# A nanobody on the surface of ArsR

The surface this nanobody covers is a patch of helices, loops and strand residues on the regulatory protein ArsR from Actinomycetes. The target sequence may represent just one domain of the protein.

Target: MSLRKPTSTPETAQPEHPRHQLAEDLAHPVRFSLTAALAATDETEFAVLRDHLQVSDSVLSRQASALETSGIVRIRKGYIGKRPRTWLSLTKAGRDIWAQHLAALQAIASGS

Starting nanobody: EVQLVESGGGLVQAGGSLRLSCVASGITIGDDAMAWYRQPPGNERDWVATIYKSSTYYADSVKGRFTVSRDNAKNTLYLQMNSLEPEDTATYYCWDEKYRIWGQGTLVTVSS

Predicted complex (target, then binder):
């Protein structure tokens, strides 16, 4: 009948440890920082983000591409005049994944 | 016309299983970042699962019970839902991040 574990419950069932809610793709420090910065905005130009994170073009490009491959970041390319421009944003799912990741980190840090 | 059409919803007893399908037409889903969301009656639309290339992510409430997958030959995204609980009752929607489109939804009702 019930399909949640129908165990006896005068004792509280113990939930899984919060680390199981962490996204492994967000463990890298630059990817973490990049995702955090993007969560604060709708879309951010590459150069602005690079300067904010204090990383090189190649580091930002590589880590943004890793997050794009994971479905967390969207990369939009275009031009202003003849100059190529790139913008980064979180996908809809990326914002949800980020929120769950943060909640898990908070739970771990507080000993929950 | 670009569309995502969900199907496979219905009434199921707690403990049961359902497989939802989301068929894309007018686009090729390929390796797009795609996701399932659900809207319980009277509530906001909640994230359920995401797939992109080799990565999958799950909301805590469904991890271990639900599996997202896709079949590019059939241009279809799937959600396998096992060990269903009354709390899983919702309208389920698929989302394609590349085209930023929602499906029309399929209702899942889980009775005790």
């Amino acid at each position: 009948m019930s399909l949640r574990k129908p165990t006896s419950t005068p004792e509280t069932a113990q939930p899984e440890h919060p680390r199981h809610q962490l996204a492994e793709d967000l463990a890298h420090p630059v990817r973490f920082s990049l995702t955090a910065a993007l969560a604060a905005t709708d879309e951010t130009e590459f150069a602005v983000l690079r300067d904010h994170l204090q990383v090189s073009d190649s580091v930002l490009s590589r880590q943004a591409s890793a997050l794009e491959t994971s479905g967390i970041v969207r990369i939009r390319k275009g031009y202003i005049g003849k100059r190529p421009r790139t913008w980064l944003s979180l996908t809809k799912a990326g914002r949800d994944i980020w929120a769950q990741h943060l909640a898990a980190l908070q739970a771990i840090a507080s000993g929950s | 016309e670009v569309q995502l059409v969900e199907s496979g919803g219905g009434l199921v007893q707690a403990g049961g299983s359902l497989r939802l399908s989301c068929v894309a037409s007018g686009i090729t889903i390929g390796d797009d970042a795609m996701a399932w969301y659900r809207q319980p009656p009277g509530n906001e639309r909640d994230w359920v699962a995401t797939i992109y290339k080799s990565s999958t992510y799950y909301a805590d409430s469904v991890k271990g019970r639900f599996t997202v997958s896709r079949d590019n030959a059939k241009n279809t995204l799937y959600l396998q839902m096992n060990s269903l609980e009354p709390e899983d009752t919702a309208t389920y929607y698929c989302w394609d991040e590349k085209y930023r489109i929602w499906g029309q939804g399929t209702l899942v009702t889980v009775s005790s």

Nothing here comes from an assay: the structures and all effects on binding are computed predictions. Residues are numbered sequentially along each chain, not by an antibody scheme. Each candidate is made from, and compared with, the best design so far, called the template.

## The three CDR loops

How does the K53D candidate, altered in CDR2, stack up against the starting nanobody on predicted binding?

Prediction: Behind it. The mutation turns a positive side chain into a shorter, negative one. Neither design can be placed reliably on the target, so no contact explains the difference. The starting nanobody remains the template.

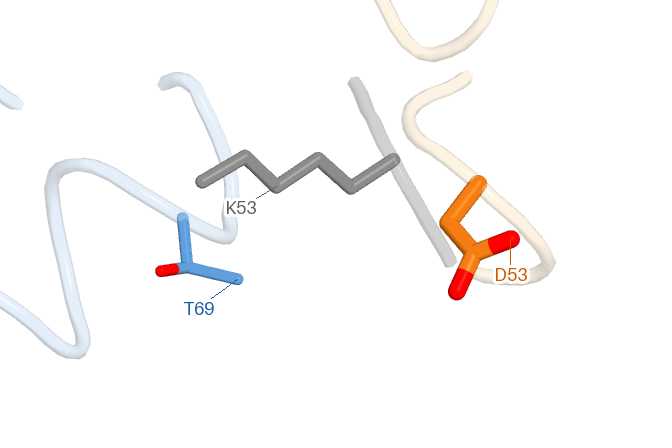
The K53D mutation is shown near target T69, with the old side chain gray, the new one orange and the target's residue blue. Only one of the repeated predictions is pictured each time, with dashes for its possible hydrogen bonds; the description keeps to bonds found in a majority of the models.

Could E97P, in CDR3, weaken the modelled interaction with the target?

Prediction: Yes, it likely does. Proline removes a negative charge and a backbone NH, and it stiffens the loop. Any of these could matter, but the binder's position is uncertain both before and after. E97 stays.

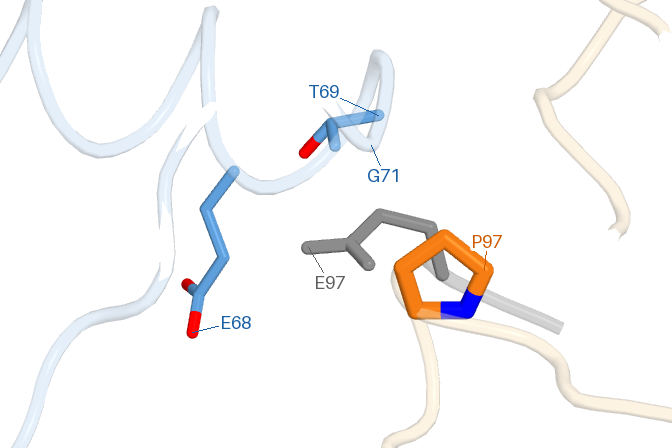
E97P is shown with target E68, T69 and G71, with the old binder laid onto the new pose.

What happens to predicted affinity when G30S and M34Q are made together in CDR1?

Prediction: Predicted affinity rises. The binder now takes up a definable position, yet neither S30 nor Q34 touches the target consistently. The effect may be indirect, perhaps through the shape of CDR1, and neither mutation can be credited alone. Both enter the template.

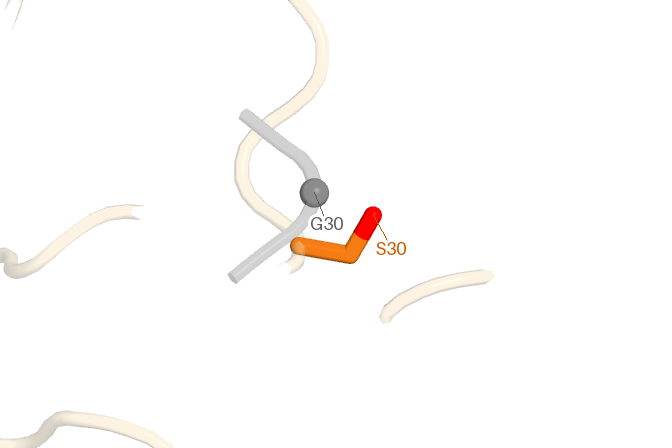
G30S is shown with no target residue close enough to be drawn.

Does combining T50A in CDR2 with R100D in CDR3 reduce the binder's predicted affinity?

Prediction: Yes, it seems to fall sharply. In the template, T50 rests against target A93, while R100 lies near the like charge of target R74. An aspartate looks a natural partner for R74, but the candidate has no dependable binding position. The cost could come from either mutation or both, and neither is kept.

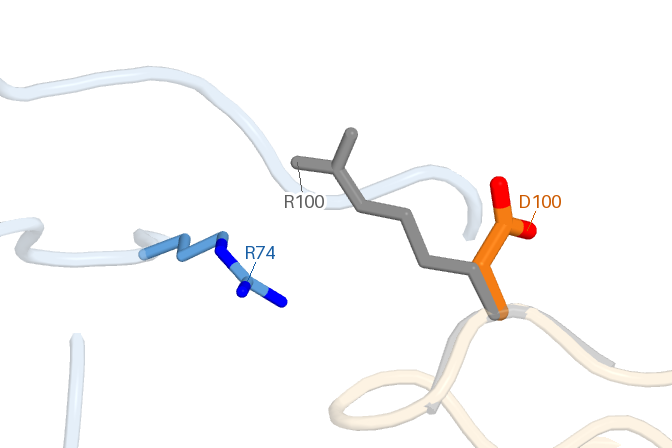
R100D is shown near target R74, with the candidate laid onto the template's pose.

Would the E97L candidate be expected to bind more weakly than the template, or more strongly?

Prediction: Much more weakly, most likely. Binder E97 lies against target T91, hydrogen-bonds to the backbone of target K92 and uses its own backbone to bond with target R74. Leucine's side chain cannot form hydrogen bonds, which may be why the binder no longer settles into a clear position. E97 is retained.

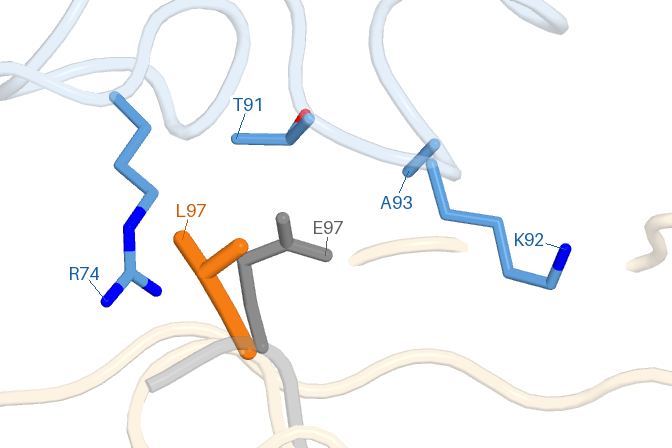
E97L is shown with target R74, T91, K92 and A93, with the candidate laid onto the template's pose.

## CDR2 and the edge of CDR3

Where does the Y57H candidate, altered in CDR2, stand against the template on predicted binding?

Prediction: Far ahead. Y57 hydrogen-bonds to target D25 and touches target A23 and I97. Histidine keeps the D25 bond and the I97 contact, trading A23 for target S70 and I72. Meanwhile, binder E97 gains contact with target K92 and a hydrogen bond to the backbone of target A93. The smaller polar ring may let the whole binder sit more closely. H57 joins the template.

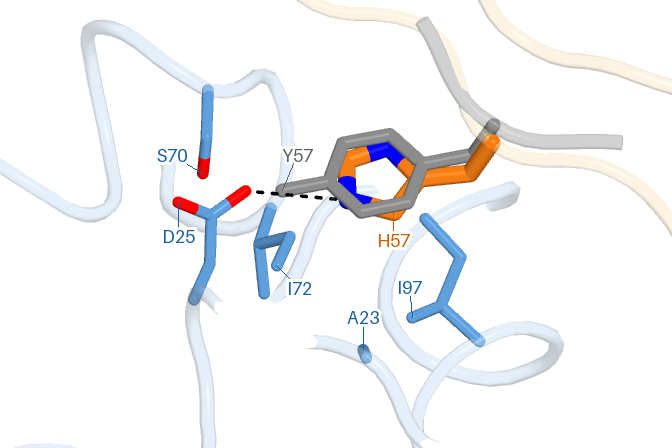
Y57H is shown among target A23, D25, S70, I72 and I97.

Could K98R, in CDR3, weaken the predicted interaction?

Prediction: Unlikely; it should stay similar. Lysine only grazes target R74, and arginine does the same. Keeping the charge at such a marginal contact plausibly changes little. The template keeps K98.

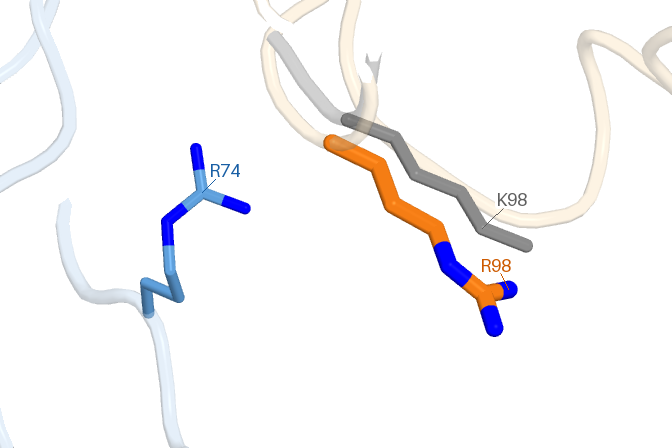
K98R is shown beside target R74.

How does predicted affinity respond to Y52N in CDR2 together with K98Q in CDR3?

Prediction: Predicted affinity falls steeply. Y52 hydrogen-bonds to target E68 and lies along target E68 through G71. Asparagine bonds to the backbone of T69 and S70 but packs only against S70. Q98, like the lysine, just brushes target R74. Binder S55 loses contact with target S70, and binder E97 loses its K92 contact and A93 bond. The changes point toward position 52, though the two mutations are not separated. Both are dropped.

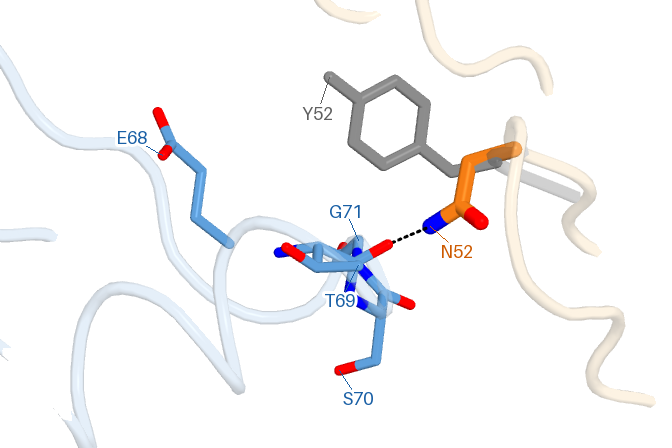
Y52N is shown with target E68, T69, S70 and G71.

Does Y52W lower the binder's predicted affinity for the target?

Prediction: Yes, it seems to decrease. Tryptophan still covers target T69, S70 and G71 and bonds to the backbone of E68 and T69, but no longer packs against E68. Binder E97 again gives up its K92 contact and A93 bond, so the larger ring may disturb how the binder sits. The template is unchanged.

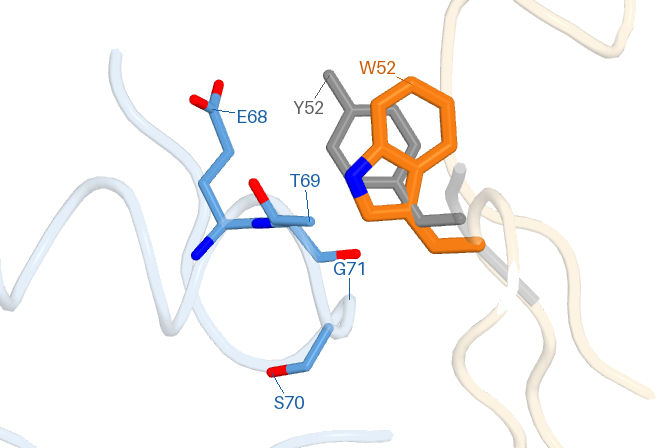
Y52W is shown with target E68, T69, S70 and G71.

Would S55G, in CDR2, be expected to make binding weaker or stronger?

Prediction: Weaker, most likely. S55 touches target S70, whereas glycine makes no lasting contact. Binder Y52 gains a hydrogen bond to target D25 but stops packing against target E68, and binder E97 loses contact with target K92. Removing the side chain may loosen the loop's fit. S55 stays.

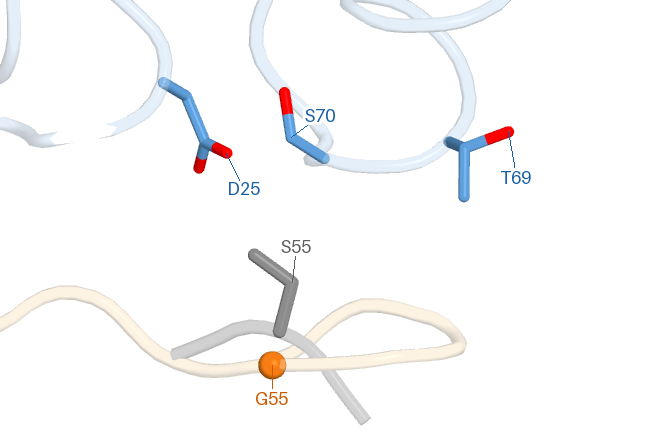
S55G is shown near target D25, T69 and S70.

## Around target K92, A93 and S70

How does the W95T candidate, altered in CDR3, compare with the template on predicted binding?

Prediction: Far behind. W95 rests against target K92, and a broad aromatic ring suits lysine's long, positively tipped side chain. With threonine, the binder cannot be positioned with confidence. The ring may be needed for that contact, for supporting CDR3, or for both. W95 is kept.

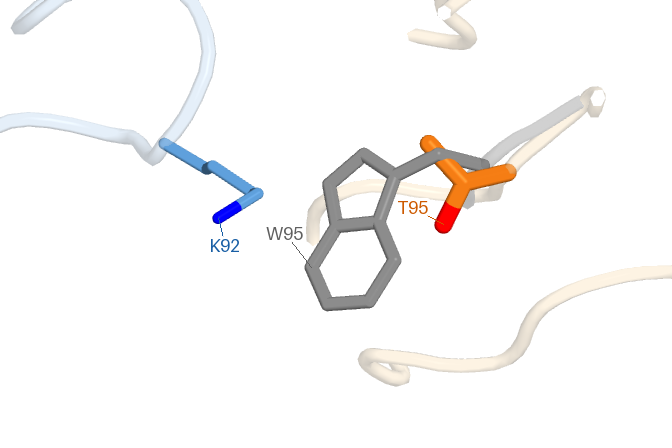
W95T is shown beside target K92, with the candidate laid onto the template's pose.

Could T50W, in CDR2, weaken the modelled interaction?

Prediction: Yes, and probably by a lot. T50 touches target A93, and tryptophan reaches target G71 and I97 as well. However, the binder shifts, breaking the bond from its H57 to target D25, its Y52 packing on target E68 and its E97 contact with target K92. The space seems too tight for the ring. T50 remains.

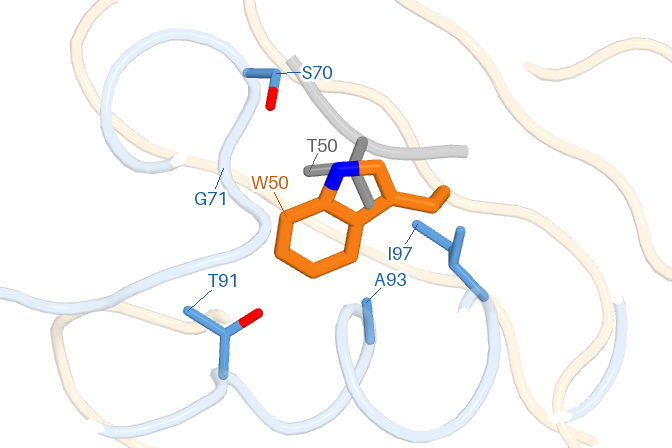
T50W is shown among target S70, G71, T91, A93 and I97.

What change in predicted affinity follows from T50Y?

Prediction: Predicted affinity falls. Tyrosine keeps the contact with target A93 and adds both packing and a hydrogen bond at target G71, through that residue's backbone. Binder E97 comes against target R74 but loses its K92 contact and A93 bond, and binder H57 loses its bond to target D25. The local gains apparently do not repay these losses, and the template keeps T50.

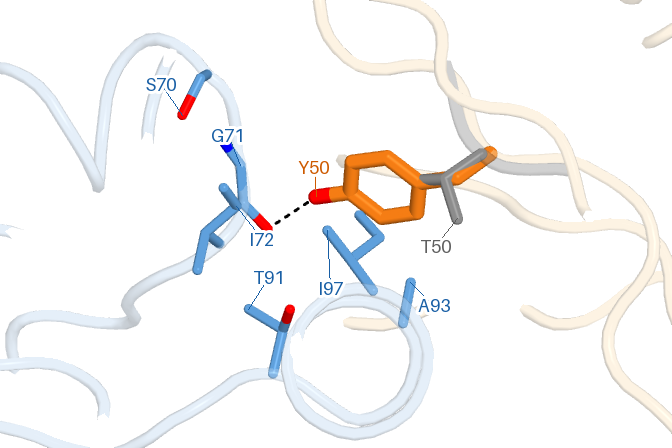
T50Y is shown among target S70, G71, I72, T91, A93 and I97.

Does S55Q reduce predicted affinity?

Prediction: Yes, it seems to drop. Glutamine touches target S70 just as serine does, but binder E97 loses its K92 contact and A93 bond. The local contacts do not explain this distant effect. Taken with S55G, it suggests that serine's size suits the spot, and S55 is retained.

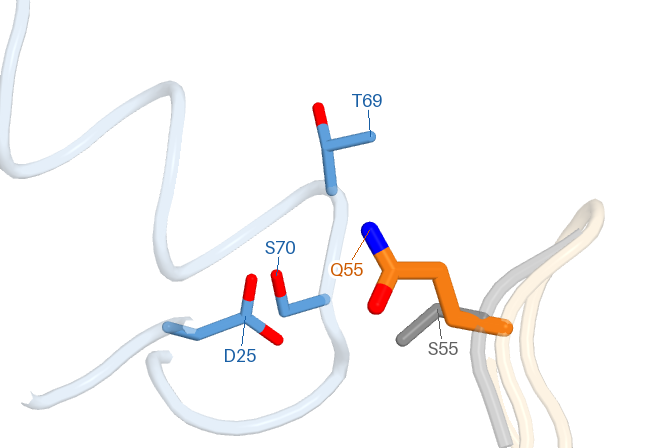
S55Q is shown near target D25, T69 and S70.

Would the T50I candidate be expected to bind more weakly or more strongly than the template?

Prediction: More weakly, most likely. Isoleucine touches target G71 as well as A93, and the binder moves. Its E97 gains contact with target R74, but its H57 loses the bond to target D25, and the backbones of its Y58 and D60 let go of target Q100. Every larger residue tried at position 50 costs the H57 bond, which suggests crowding. T50 stays.

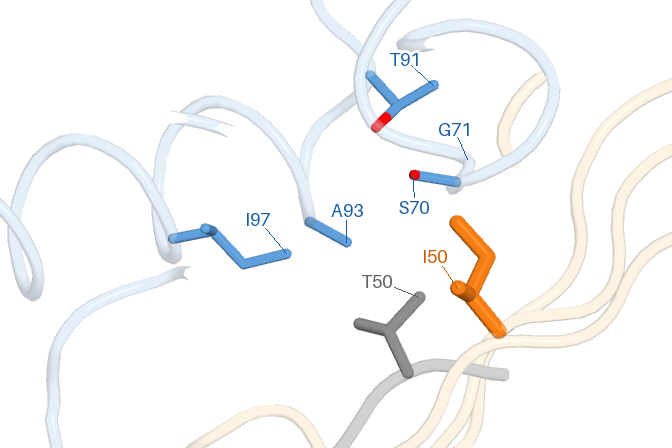
T50I is shown among target S70, G71, T91, A93 and I97.

How does the E97S candidate measure up to the template on predicted binding?

Prediction: Well behind it. Binder E97 here forms a salt bridge and a backbone hydrogen bond with target R74, packs against target T91 and K92, and bonds to the backbone of K92 and A93. Serine is polar but short and uncharged, and no reliable binding position emerges. Along with the proline and leucine results, this suggests a need for glutamate's reach and charge. E97 remains.

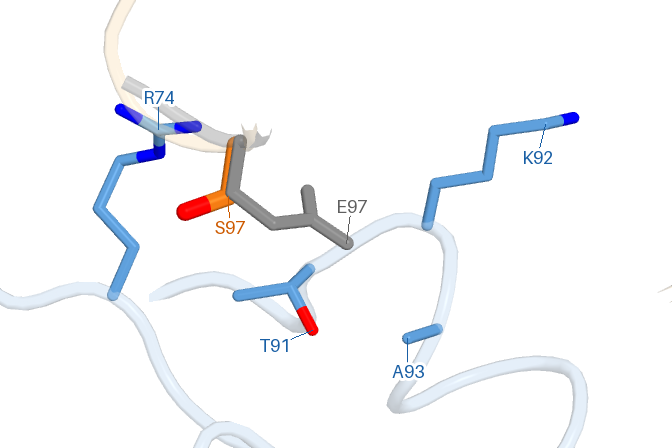
E97S is shown with target R74, T91, K92 and A93, with the candidate laid onto the template's pose.

## CDR2 against target E68 to G71

Could Y52R weaken the predicted interaction?

Prediction: Yes, it likely weakens it greatly. Arginine might be expected to pair with target E68, but it bonds to that residue's backbone and forms no salt bridge. It keeps tyrosine's packing on target E68, T69 and G71 while losing S70. Binder W47 gains contact with target A93. These modest changes do not fully explain so large a drop. The mutation is not kept.

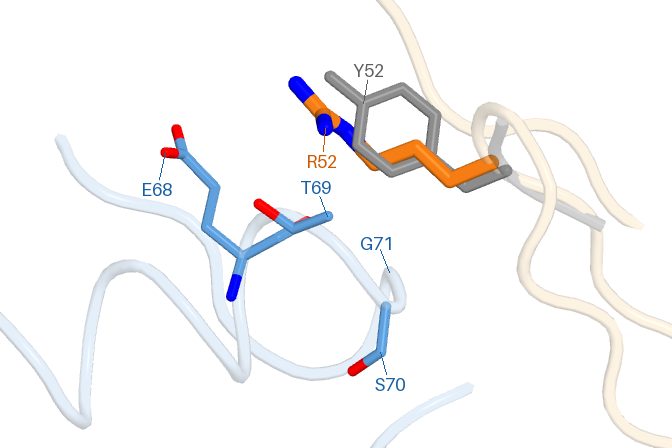
Y52R is shown with target E68, T69, S70 and G71.

What does Y52S do to predicted affinity?

Prediction: Predicted affinity rises sharply. Serine gives up tyrosine's bond to target E68 and most of its packing, touching S70 and bonding to the backbone of T69 and S70. Binder K53 and S54 both gain backbone-to-backbone hydrogen bonds with target T69, and the S54 side chain adds another to that backbone. The small residue seems to let CDR2 close onto the end of the helix. N52 makes the same direct contacts without these neighboring gains, so they probably account for the benefit. S52 enters the template.

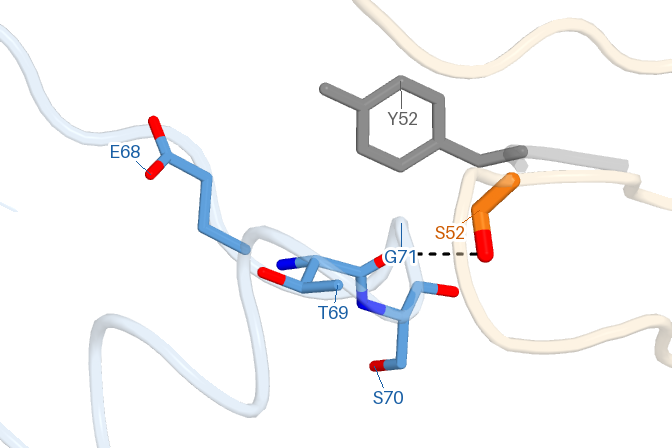
Y52S is shown with target E68, T69, S70 and G71.

Does S52T reduce the binder's predicted affinity?

Prediction: Yes, it seems to decrease greatly. Threonine still touches target S70 but loses both of serine's hydrogen bonds. Binder K53 and S54 lose their backbone-to-backbone bonds with target T69, and S54 no longer packs against it. A salt bridge gained between binder E97 and target R74 does not compensate. One extra methyl group appears enough to spoil the close fit, so S52 stays.

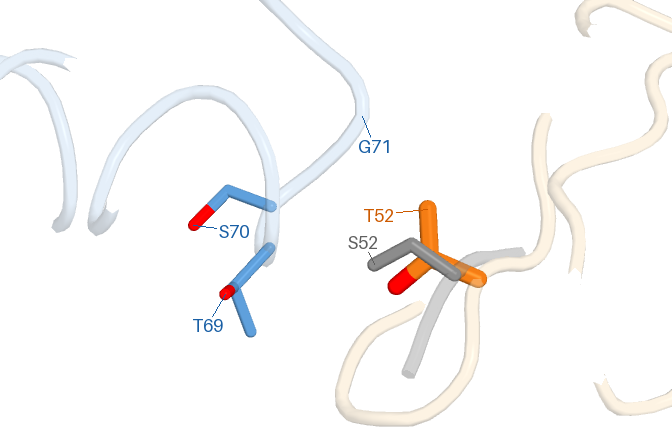
S52T is shown with target T69, S70 and G71.

## The whole interface

The best design overall is the Y52S candidate, which also carries G30S, M34Q and Y57H. It is predicted to bind far better than the starting nanobody, and its interface is modelled with confidence.

Final nanobody: EVQLVESGGGLVQAGGSLRLSCVASGITISDDAQAWYRQPPGNERDWVATISKSSTHYADSVKGRFTVSRDNAKNTLYLQMNSLEPEDTATYYCWDEKYRIWGQGTLVTVSS

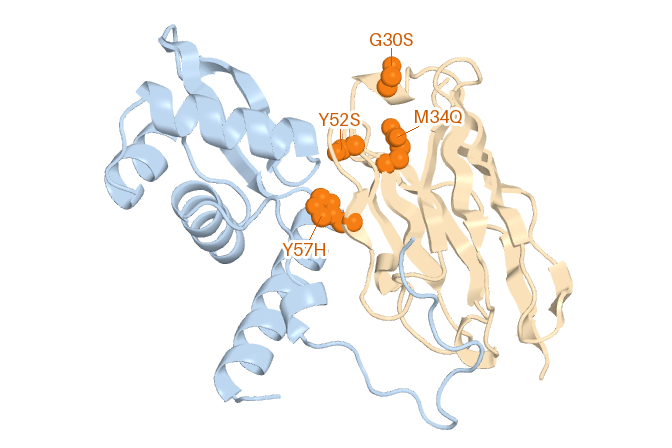
The final complex is shown with the target pale blue, the binder pale orange and the side chains that differ from the start as orange spheres.

On this target, the predictions favor a CDR2 that hydrogen-bonds closely to the backbone of target T69 and S70. That means serine at binder position 52, with the backbones of K53 and S54 within reach of T69. They also favor serine at 55 and histidine at 57, both of which bond to target D25 in the final model, and a compact threonine at 50 against target A93.

In CDR3, the predictions favor tryptophan at 95 against target K92, and glutamate at 97 to reach the backbone of target K92 and A93. Position 98 accepts either lysine or arginine. Framework residues add contacts whose importance is untested: binder Y37, W47 and W102 meet the helix bearing target K92, D96 and I97, while binder D60 bonds to target Q21 and Q100.

The predictions argue against extra bulk at binder position 50, even a slightly larger residue than serine at 52, aspartate at 53, glycine or glutamine at 55, and giving up the ring at 95 or the acid at 97. They favor side chains that let CDR2 and CDR3 sit against the target together over those that add local contacts at the expense of that fit.